Designing a small binder for riboflavin kinase

A phenylalanine on a helix of riboflavin kinase is the most distinctive residue of this site, flanked by a glutamate and a valine. The enzyme comes from a candidate-phylum bacterium, and its partner here is a 63-residue helical minibinder. Nothing is measured experimentally: all structures and binding effects are computed predictions.

Target: MATDMRKKFELSGKVIRGEFVGRKLGYPTINVSGHHDLPYGVYVSIVTTSKGRFRGALHFGPRGTFGGEHPVLEVHLLDFRGDLYDETVCVDVYNRLRDIQAFKDLSALKEQIEKDIEQVALADVPLQ

Starting binder: MISLKEAARRAKIILAGRGYNPQALKMTNQILDVMAELPEEISPEETEQMMGDLFRIADVYDQ

Modelled complex:
């Protein structure tokens, strides 16, 4: 499905350690540090790095009571392999795909992640 | 260094002791069951990262 995508936000930050659990489940992410002022949700994005520009499935949501006090911005980069730790990246944030949500089980979570990735892959964004 | 199987066993005990609702524990246990099958060992630092991630996940489902 081709979607008319518009850039909604621009942000940047240093890449800090990615989520351990996500990597082990097969969905590695980068965490982008800093104070980010956008609604919580899942977004289409493009991340500009020293290694190129990549589509990203961006998740911005609460850190949780026991995991920390600040919201977490994390991005799963499509077609990327490697490590960006401690690099400053620029993130162009496009249309919001959905709210943050809970899932009844791990299978449902993985299914939704795969749908998100597909939507990001098909989004009409200026990747160059 | 400990195996992911042992790390997952310890993580289940820690999470069960935090008073999360059954749905949150179901989700984190399912994740840990998948991770426990991986034939790798992890450092104390990686174990700490894993626990932080699991608390964040459990919080989402413990709404």
């Amino acid at each position: 499905m081709a979607t008319d995508m518009r850039k909604k936000f621009e942000l940047s930050g240093k890449v800090i350690r990615g989520e351990f659990v996500g990597r082990k489940l097969g969905y590695p992410t980068i965490n982008v540090s800093g104070h980010h002022d956008l609604p919580y949700g899942v977004y289409v994005s493009i991340v500009t790095t020293s290694k190129g520009r990549f589509r990203g499935a961006l998740h911005f949501g609460p850190r949780g009571t026991f995991g920390g006090e600040h919201p977490v911005l994390e991005v799963h980069l499509l077609d990327f392999r490697g490590d960006l730790y401690d690099e400053t990246v620029c993130v162009d944030v496009y249309n919001r795909l959905r709210d943050i949500q809970a899932f009844k089980d791990l299978s449902a979570l993985k299914e939704q992640i795969e749908k998100d990735i597909e939507q990001v892959a098909l989004a009409d964004v200026p990747l160059q | 260094m400990i195996s992911l199987k042992e790390a997952a066993r310890r993580a289940k005990i820690i999470l069960a002791g935090r008073g999360y609702n059954p749905q949150a524990l179901k989700m984190t246990n399912q994740i840990l069951d998948v991770m426990a099958e991986l034939p790798e060992e992890i450092s104390p630092e990686e174990t700490e990262q894993m626990m932080g991630d699991l608390f964040r996940i459990a919080d989402v489902y413990d709404q």

Each step makes one or more swaps in the baseline, the best binder so far, and is judged against it.

The binder's I42, in a loop, touches target F20. On its third helix, Q49 meets target R17, and D53 hydrogen-bonds to the backbone of target F20 and V21. Which way does binding move with I42->L, Q49->Y and D53->N? Predicted binding deteriorates sharply, leaving no reliable model of the complex. Losing a carboxylate suited to backbone NH groups may matter, but the three swaps cannot be separated.

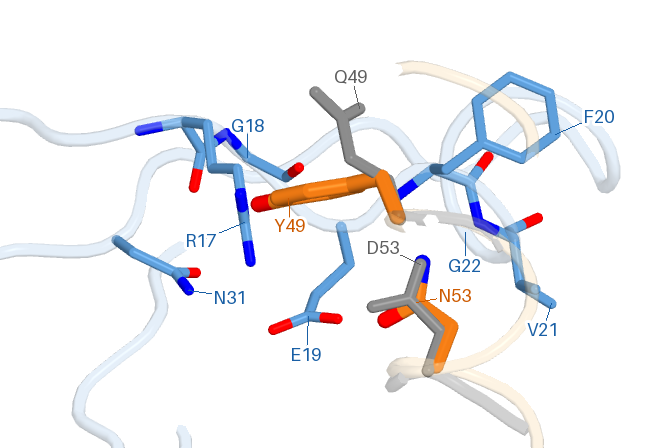
D53->N and Q49->Y laid onto the earlier pose near target R17, F20 and V21, with old side chains gray, new ones orange and target residues blue. Throughout, dashed lines are the polar contacts of just the one model drawn; some don't hold up in repeat predictions, and the text doesn't count them.

On the second helix, M27 rests against target F103, D105, L106 and L109, and Q30 hydrogen-bonds to the L106 backbone. D59 bonds to the backbone of target T65. What would you expect from M27->L, Q30->L and D59->E? Expect much weaker binding, with no dependable pose. Leucine cannot reproduce glutamine's side-chain hydrogen bond, which is one possible cause.

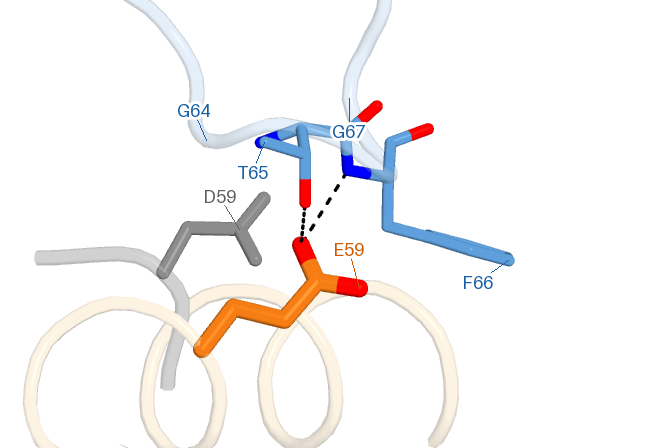
D59->E beside target G64, T65 and F66.

The binder's loop residue L38 leans on target K24. Does L38->F make a better, worse or equivalent binder? Equivalent, by prediction, so the swap is not kept. F38 still meets only K24, so the larger ring seems to find little extra surface.

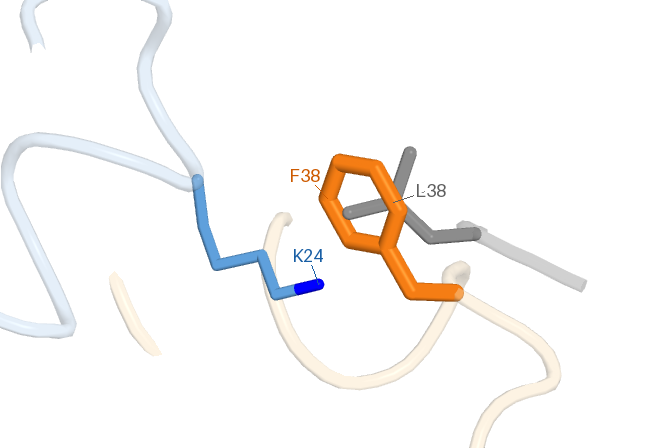
L38->F beside target K24.

L4, on the binder's first helix, packs against target F20. How does L4->Q affect affinity? Predicted affinity decreases. Q4 only grazes F20 and K24, and binder M35 loses touch with target V21. A polar amide probably covers the aromatic ring less well than leucine does.

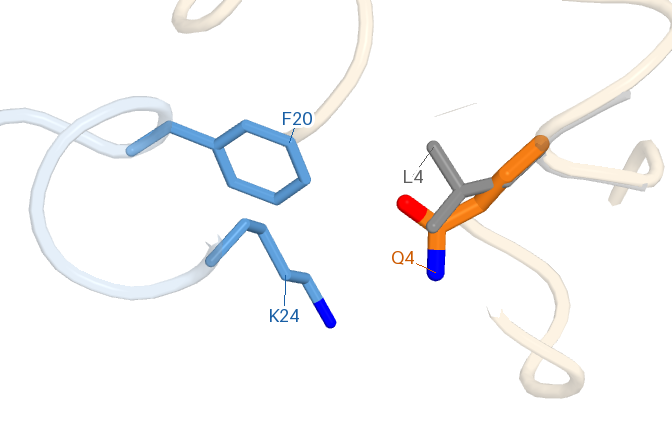
L4->Q with target F20 and K24.

The binder's loop residue E40 lies against target K24 and forms a salt bridge with it. Would E40->D disrupt binding? No, modelled binding looks undisturbed, and the baseline stays. The shorter aspartate gives up the packing but keeps the salt bridge, while binder L4 now reaches K24. The flexible lysine can apparently accommodate either acid.

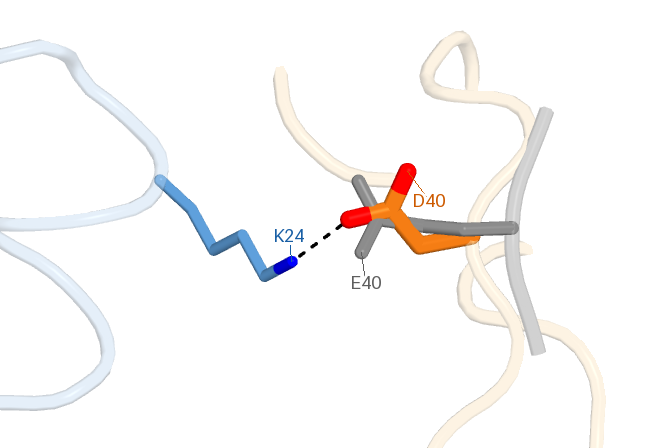
E40->D beside target K24.

Along the third helix, M50 touches target F20, D53 bonds to the F20 and V21 backbone, and Y61 packs against target A102 and F103, bonding to the latter's backbone. True or false: M50->I, D53->I and Y61->V weaken binding? True, it is predicted to be far weaker, with no trustworthy pose. The swaps remove hydrogen-bonding side chains at both ends of the site, though their separate costs are unknown.

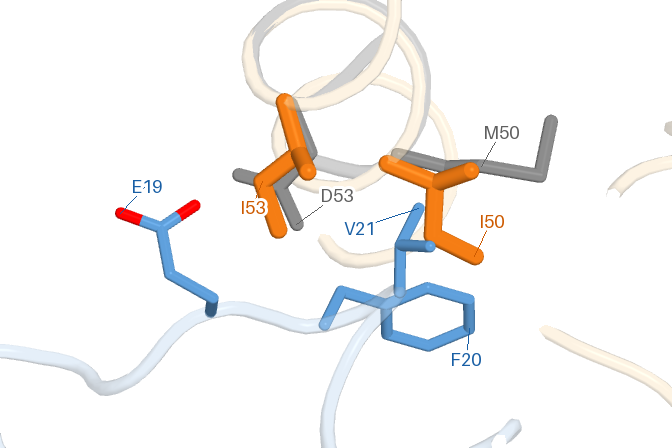
D53->I and M50->I laid onto the earlier pose near target E19, F20 and V21.

Q23, on the second helix, bonds to the backbone of target K104, and M35 covers target F20, V21 and K24. Binder F55 touches target F66. In which direction do Q23->R, M35->F and F55->Y shift binding? Predicted binding improves, and all three enter the baseline. R23 makes no lasting contact, Y55 stays on F66, and F35 extends to target L25, while binder I31 shifts from L25 to V21. Fuller nonpolar packing is plausible, but no one swap can claim the gain.

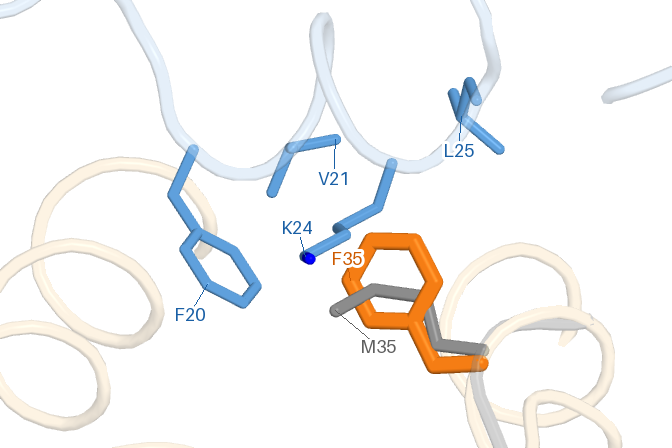
M35->F among target F20, V21, K24 and L25.

Binder M27 still sits against target F103, D105, L106 and L109. What would you expect from M27->F? Expect roughly unchanged binding, so methionine stays. The ring reaches the same residues, suggesting that either large nonpolar side chain can fill this space.

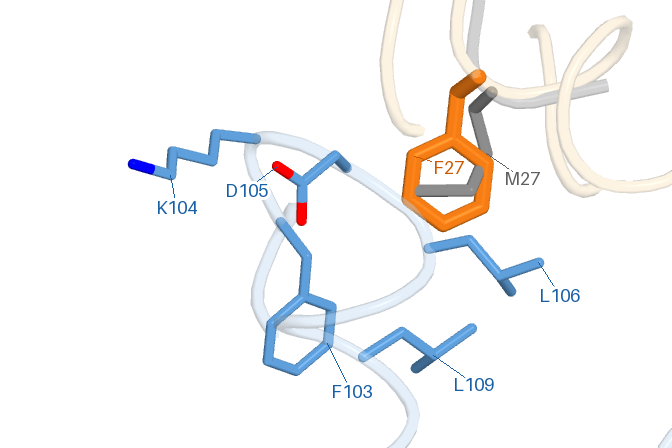
M27->F against target F103, D105, L106 and L109.

L54, on the third helix, touches target V21. Is the L54->H variant better, worse or equivalent? It is a far worse binder in the prediction, and no credible complex emerges. A polar ring probably fits badly beside valine, and it may also disturb the packing of the binder's own helices.

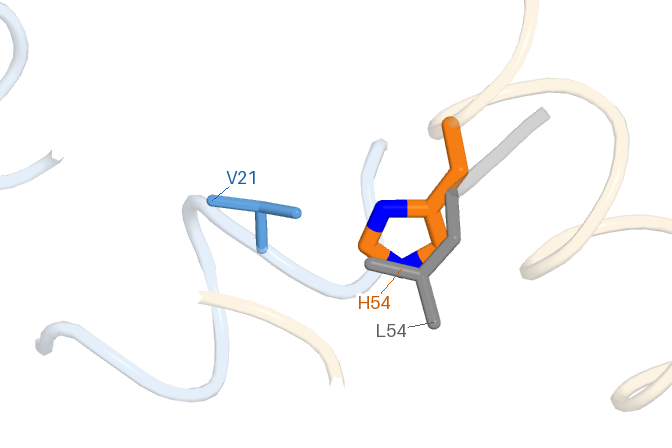
L54->H beside target V21.

Binder D53 bonds to the backbone of target F20 and V21 while sitting near the like-charged target E19. What does D53->E do to affinity? Computed affinity increases, and E53 joins the baseline. Both backbone bonds remain, as does the nearby negative charge, and binder Q49 gains a hydrogen bond to the backbone of target G18. The extra methylene may let the carboxylate reach its partners with the helix better placed.

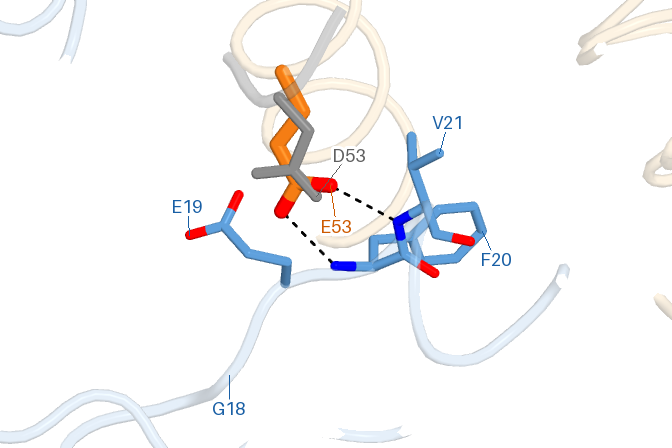
D53->E with target G18, E19, F20 and V21.

Binder L54 meets target V21, V60 meets target A102, and Y61 packs against A102 and F103 while bonding to the F103 backbone. Would L54->D, V60->T and Y61->F disrupt binding? Yes, predicted binding is severely disrupted, and the pose becomes unreliable. A charge in a nonpolar spot and the loss of tyrosine's hydroxyl are both reasonable suspects.

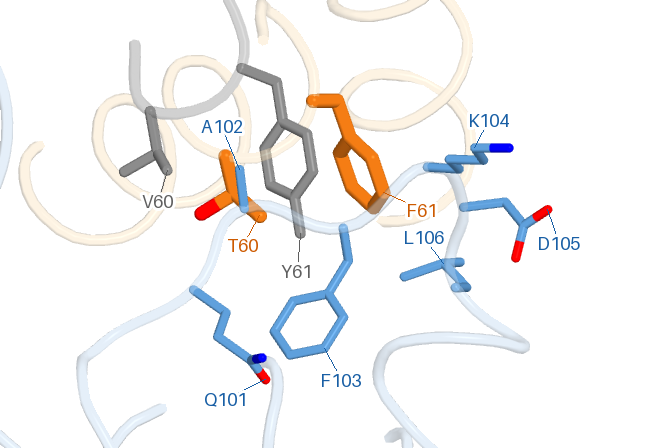
Y61->F and V60->T near target A102 and F103.

Binder L38 and E40 both touch target K24, with E40 supplying the salt bridge, and D59 hydrogen-bonds to target T65. True or false: L38->M, E40->M and D59->E weaken binding? False; predicted binding barely shifts, and none is kept. Both methionines rest on K24 without a salt bridge, while E59 keeps a bond to T65 and adds backbone bonding and packing there. Either the salt bridge matters little or these gains offset it. E59 is tolerated here, hinting that M27->L or Q30->L drove the earlier loss.

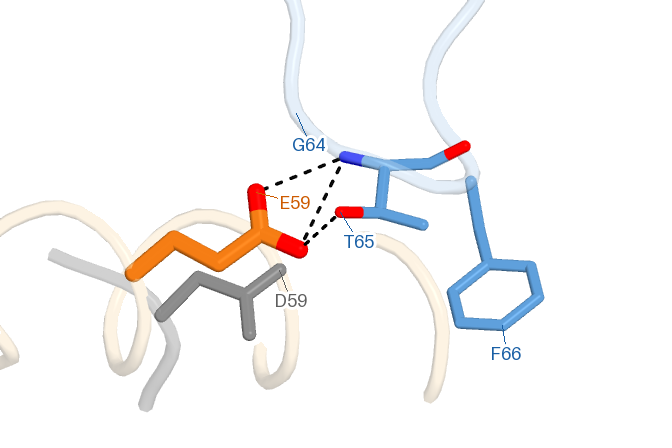
D59->E with target G64, T65 and F66.

Binder E40 pairs with target K24, while E46 and L54, on the third helix, touch target F20 and V21 respectively. Which way does binding go with E40->H, E46->Q and L54->A? Predicted binding deteriorates greatly, with no convincing pose. Position 40 has accepted other side chains, whereas every variant lacking L54 has fared badly. A cavity left by alanine is therefore a likely cause, though E46->Q may contribute.

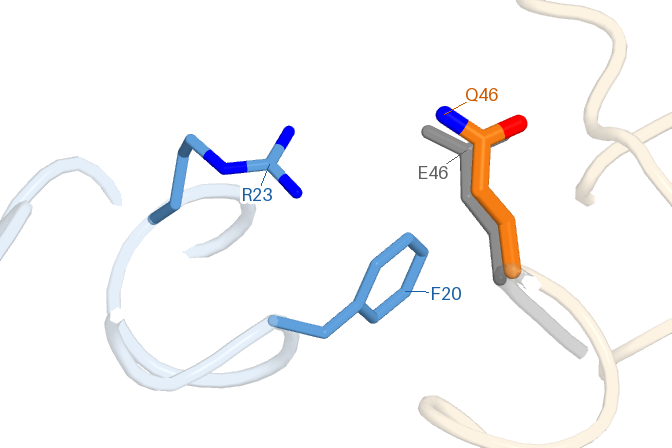
E46->Q laid onto the earlier pose near target F20 and R23.

V60, near the end of the third helix, touches target A102. What would you expect from V60->F? Expect stronger binding, probably, and F60 enters the baseline. Its partner is still A102. The ring may cover that small residue more fully, but the contacts alone do not explain the gain.

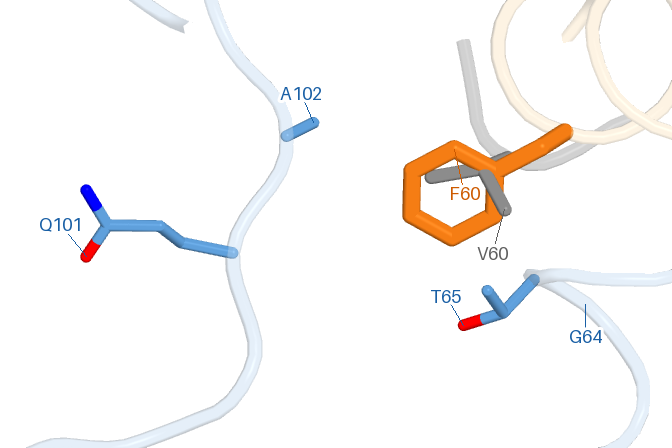
V60->F near target G64, T65, Q101 and A102.

Binder L4 touches target F20, M27 touches target D105 and L106, and F60 touches target A102. Do L4->N, M27->N and F60->W give a better, worse or equivalent binder? A much worse one is predicted, without a reliable pose. Two nonpolar contacts become short and polar, echoing L4->Q, so the result says little about tryptophan itself.

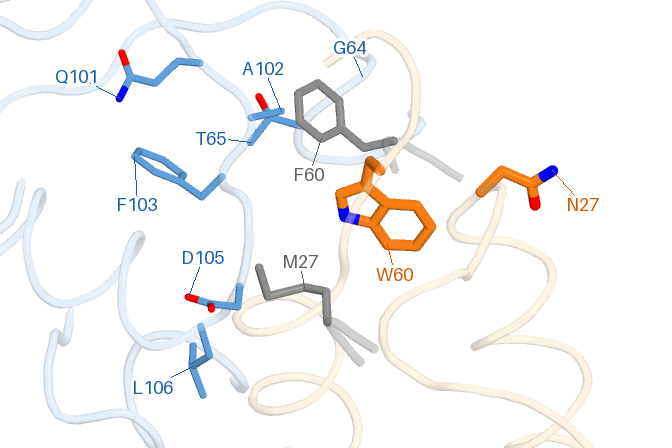
F60->W and M27->N laid onto the earlier pose near target A102, D105 and L106.

I31, on the second helix, spans target V21 and L106. How does I31->G affect affinity? Predicted affinity falls steeply, and no dependable complex forms in the model. Glycine removes a side chain linking two nonpolar patches of the target, and it probably destabilizes the helix too.

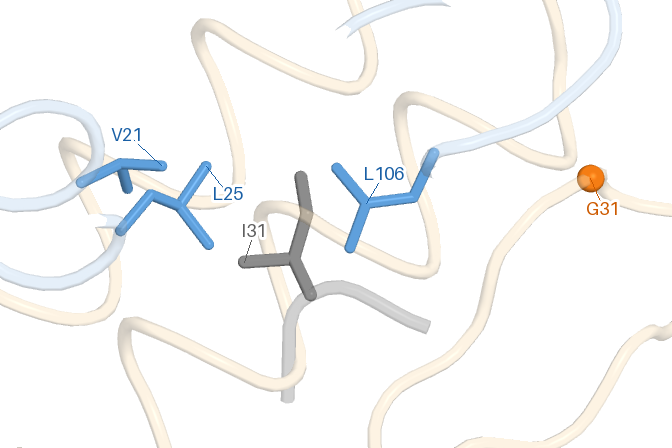
I31->G with target V21, L25 and L106.

Binder F35 covers target F20, V21, K24 and L25. Would returning to methionine with F35->M disrupt binding? No, predicted binding looks undisturbed, and F35 stays. M35 keeps F20 and K24 but no longer reaches V21 or L25. The ring seems unnecessary in this baseline, which cautions against crediting M35->F alone for the earlier gain.

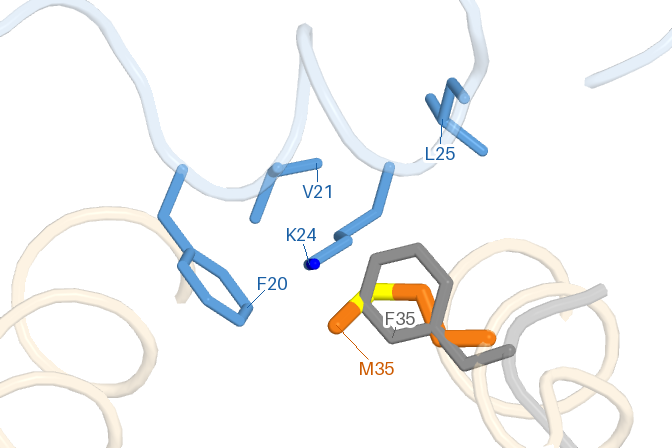
F35->M among target F20, V21, K24 and L25.

Binder F35 thus still lies across target F20, V21, K24 and L25. True or false: F35->Q weakens binding? True, modelled binding becomes weaker. Q35 touches only K24. Glutamine is close to methionine in size, so the likely problem is its polarity and the lost cover over F20.

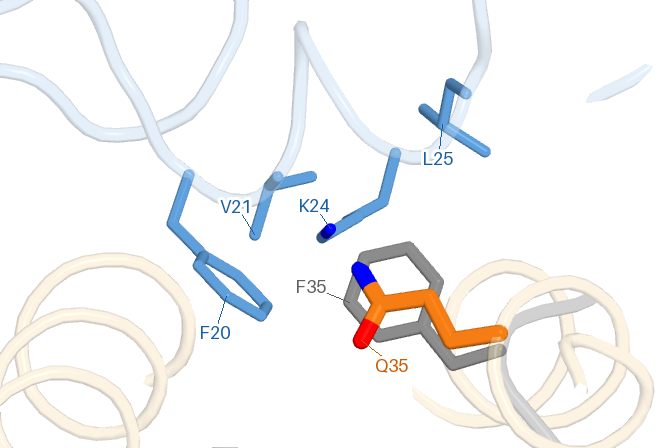
F35->Q among target F20, V21, K24 and L25.

The best design overall carries Q23->R, M35->F, D53->E, F55->Y and V60->F. It is predicted to bind far better than the starting binder, with a confidently modelled interface.

Final binder: MISLKEAARRAKIILAGRGYNPRALKMTNQILDVFAELPEEISPEETEQMMGELYRIADFYDQ

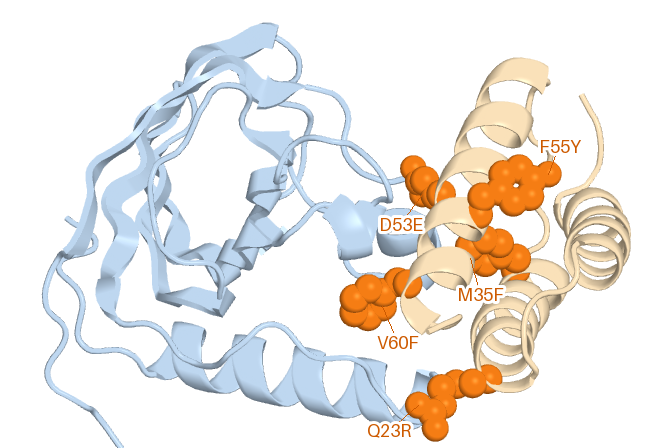
The final complex, with the target pale blue, the binder pale orange and side chains that differ from the start as orange spheres.

The predictions favor nonpolar cover over target F20 and V21: leucine at binder position 4, isoleucine at 31, and phenylalanine or methionine at 35. They also favor keeping L54, although it may act partly by supporting the fold, since it is not among the final model's direct contacts. At 53, glutamate is preferred to aspartate for bonding to the F20 and V21 backbone, despite nearby target E19, which pairs with binder R56.

Around target A102, F103 and L106, the models favor methionine or phenylalanine at binder position 27 and phenylalanine over valine at 60. Binder Q30 and Y61 supply hydrogen bonds to the target backbone and look worth keeping, though neither is tested alone. Positions 38 and 40, beside target K24, are more forgiving. The changes to avoid are polar side chains at 4, 35 or 54, glycine at 31, and probably any swap that gives up those backbone hydrogen bonds.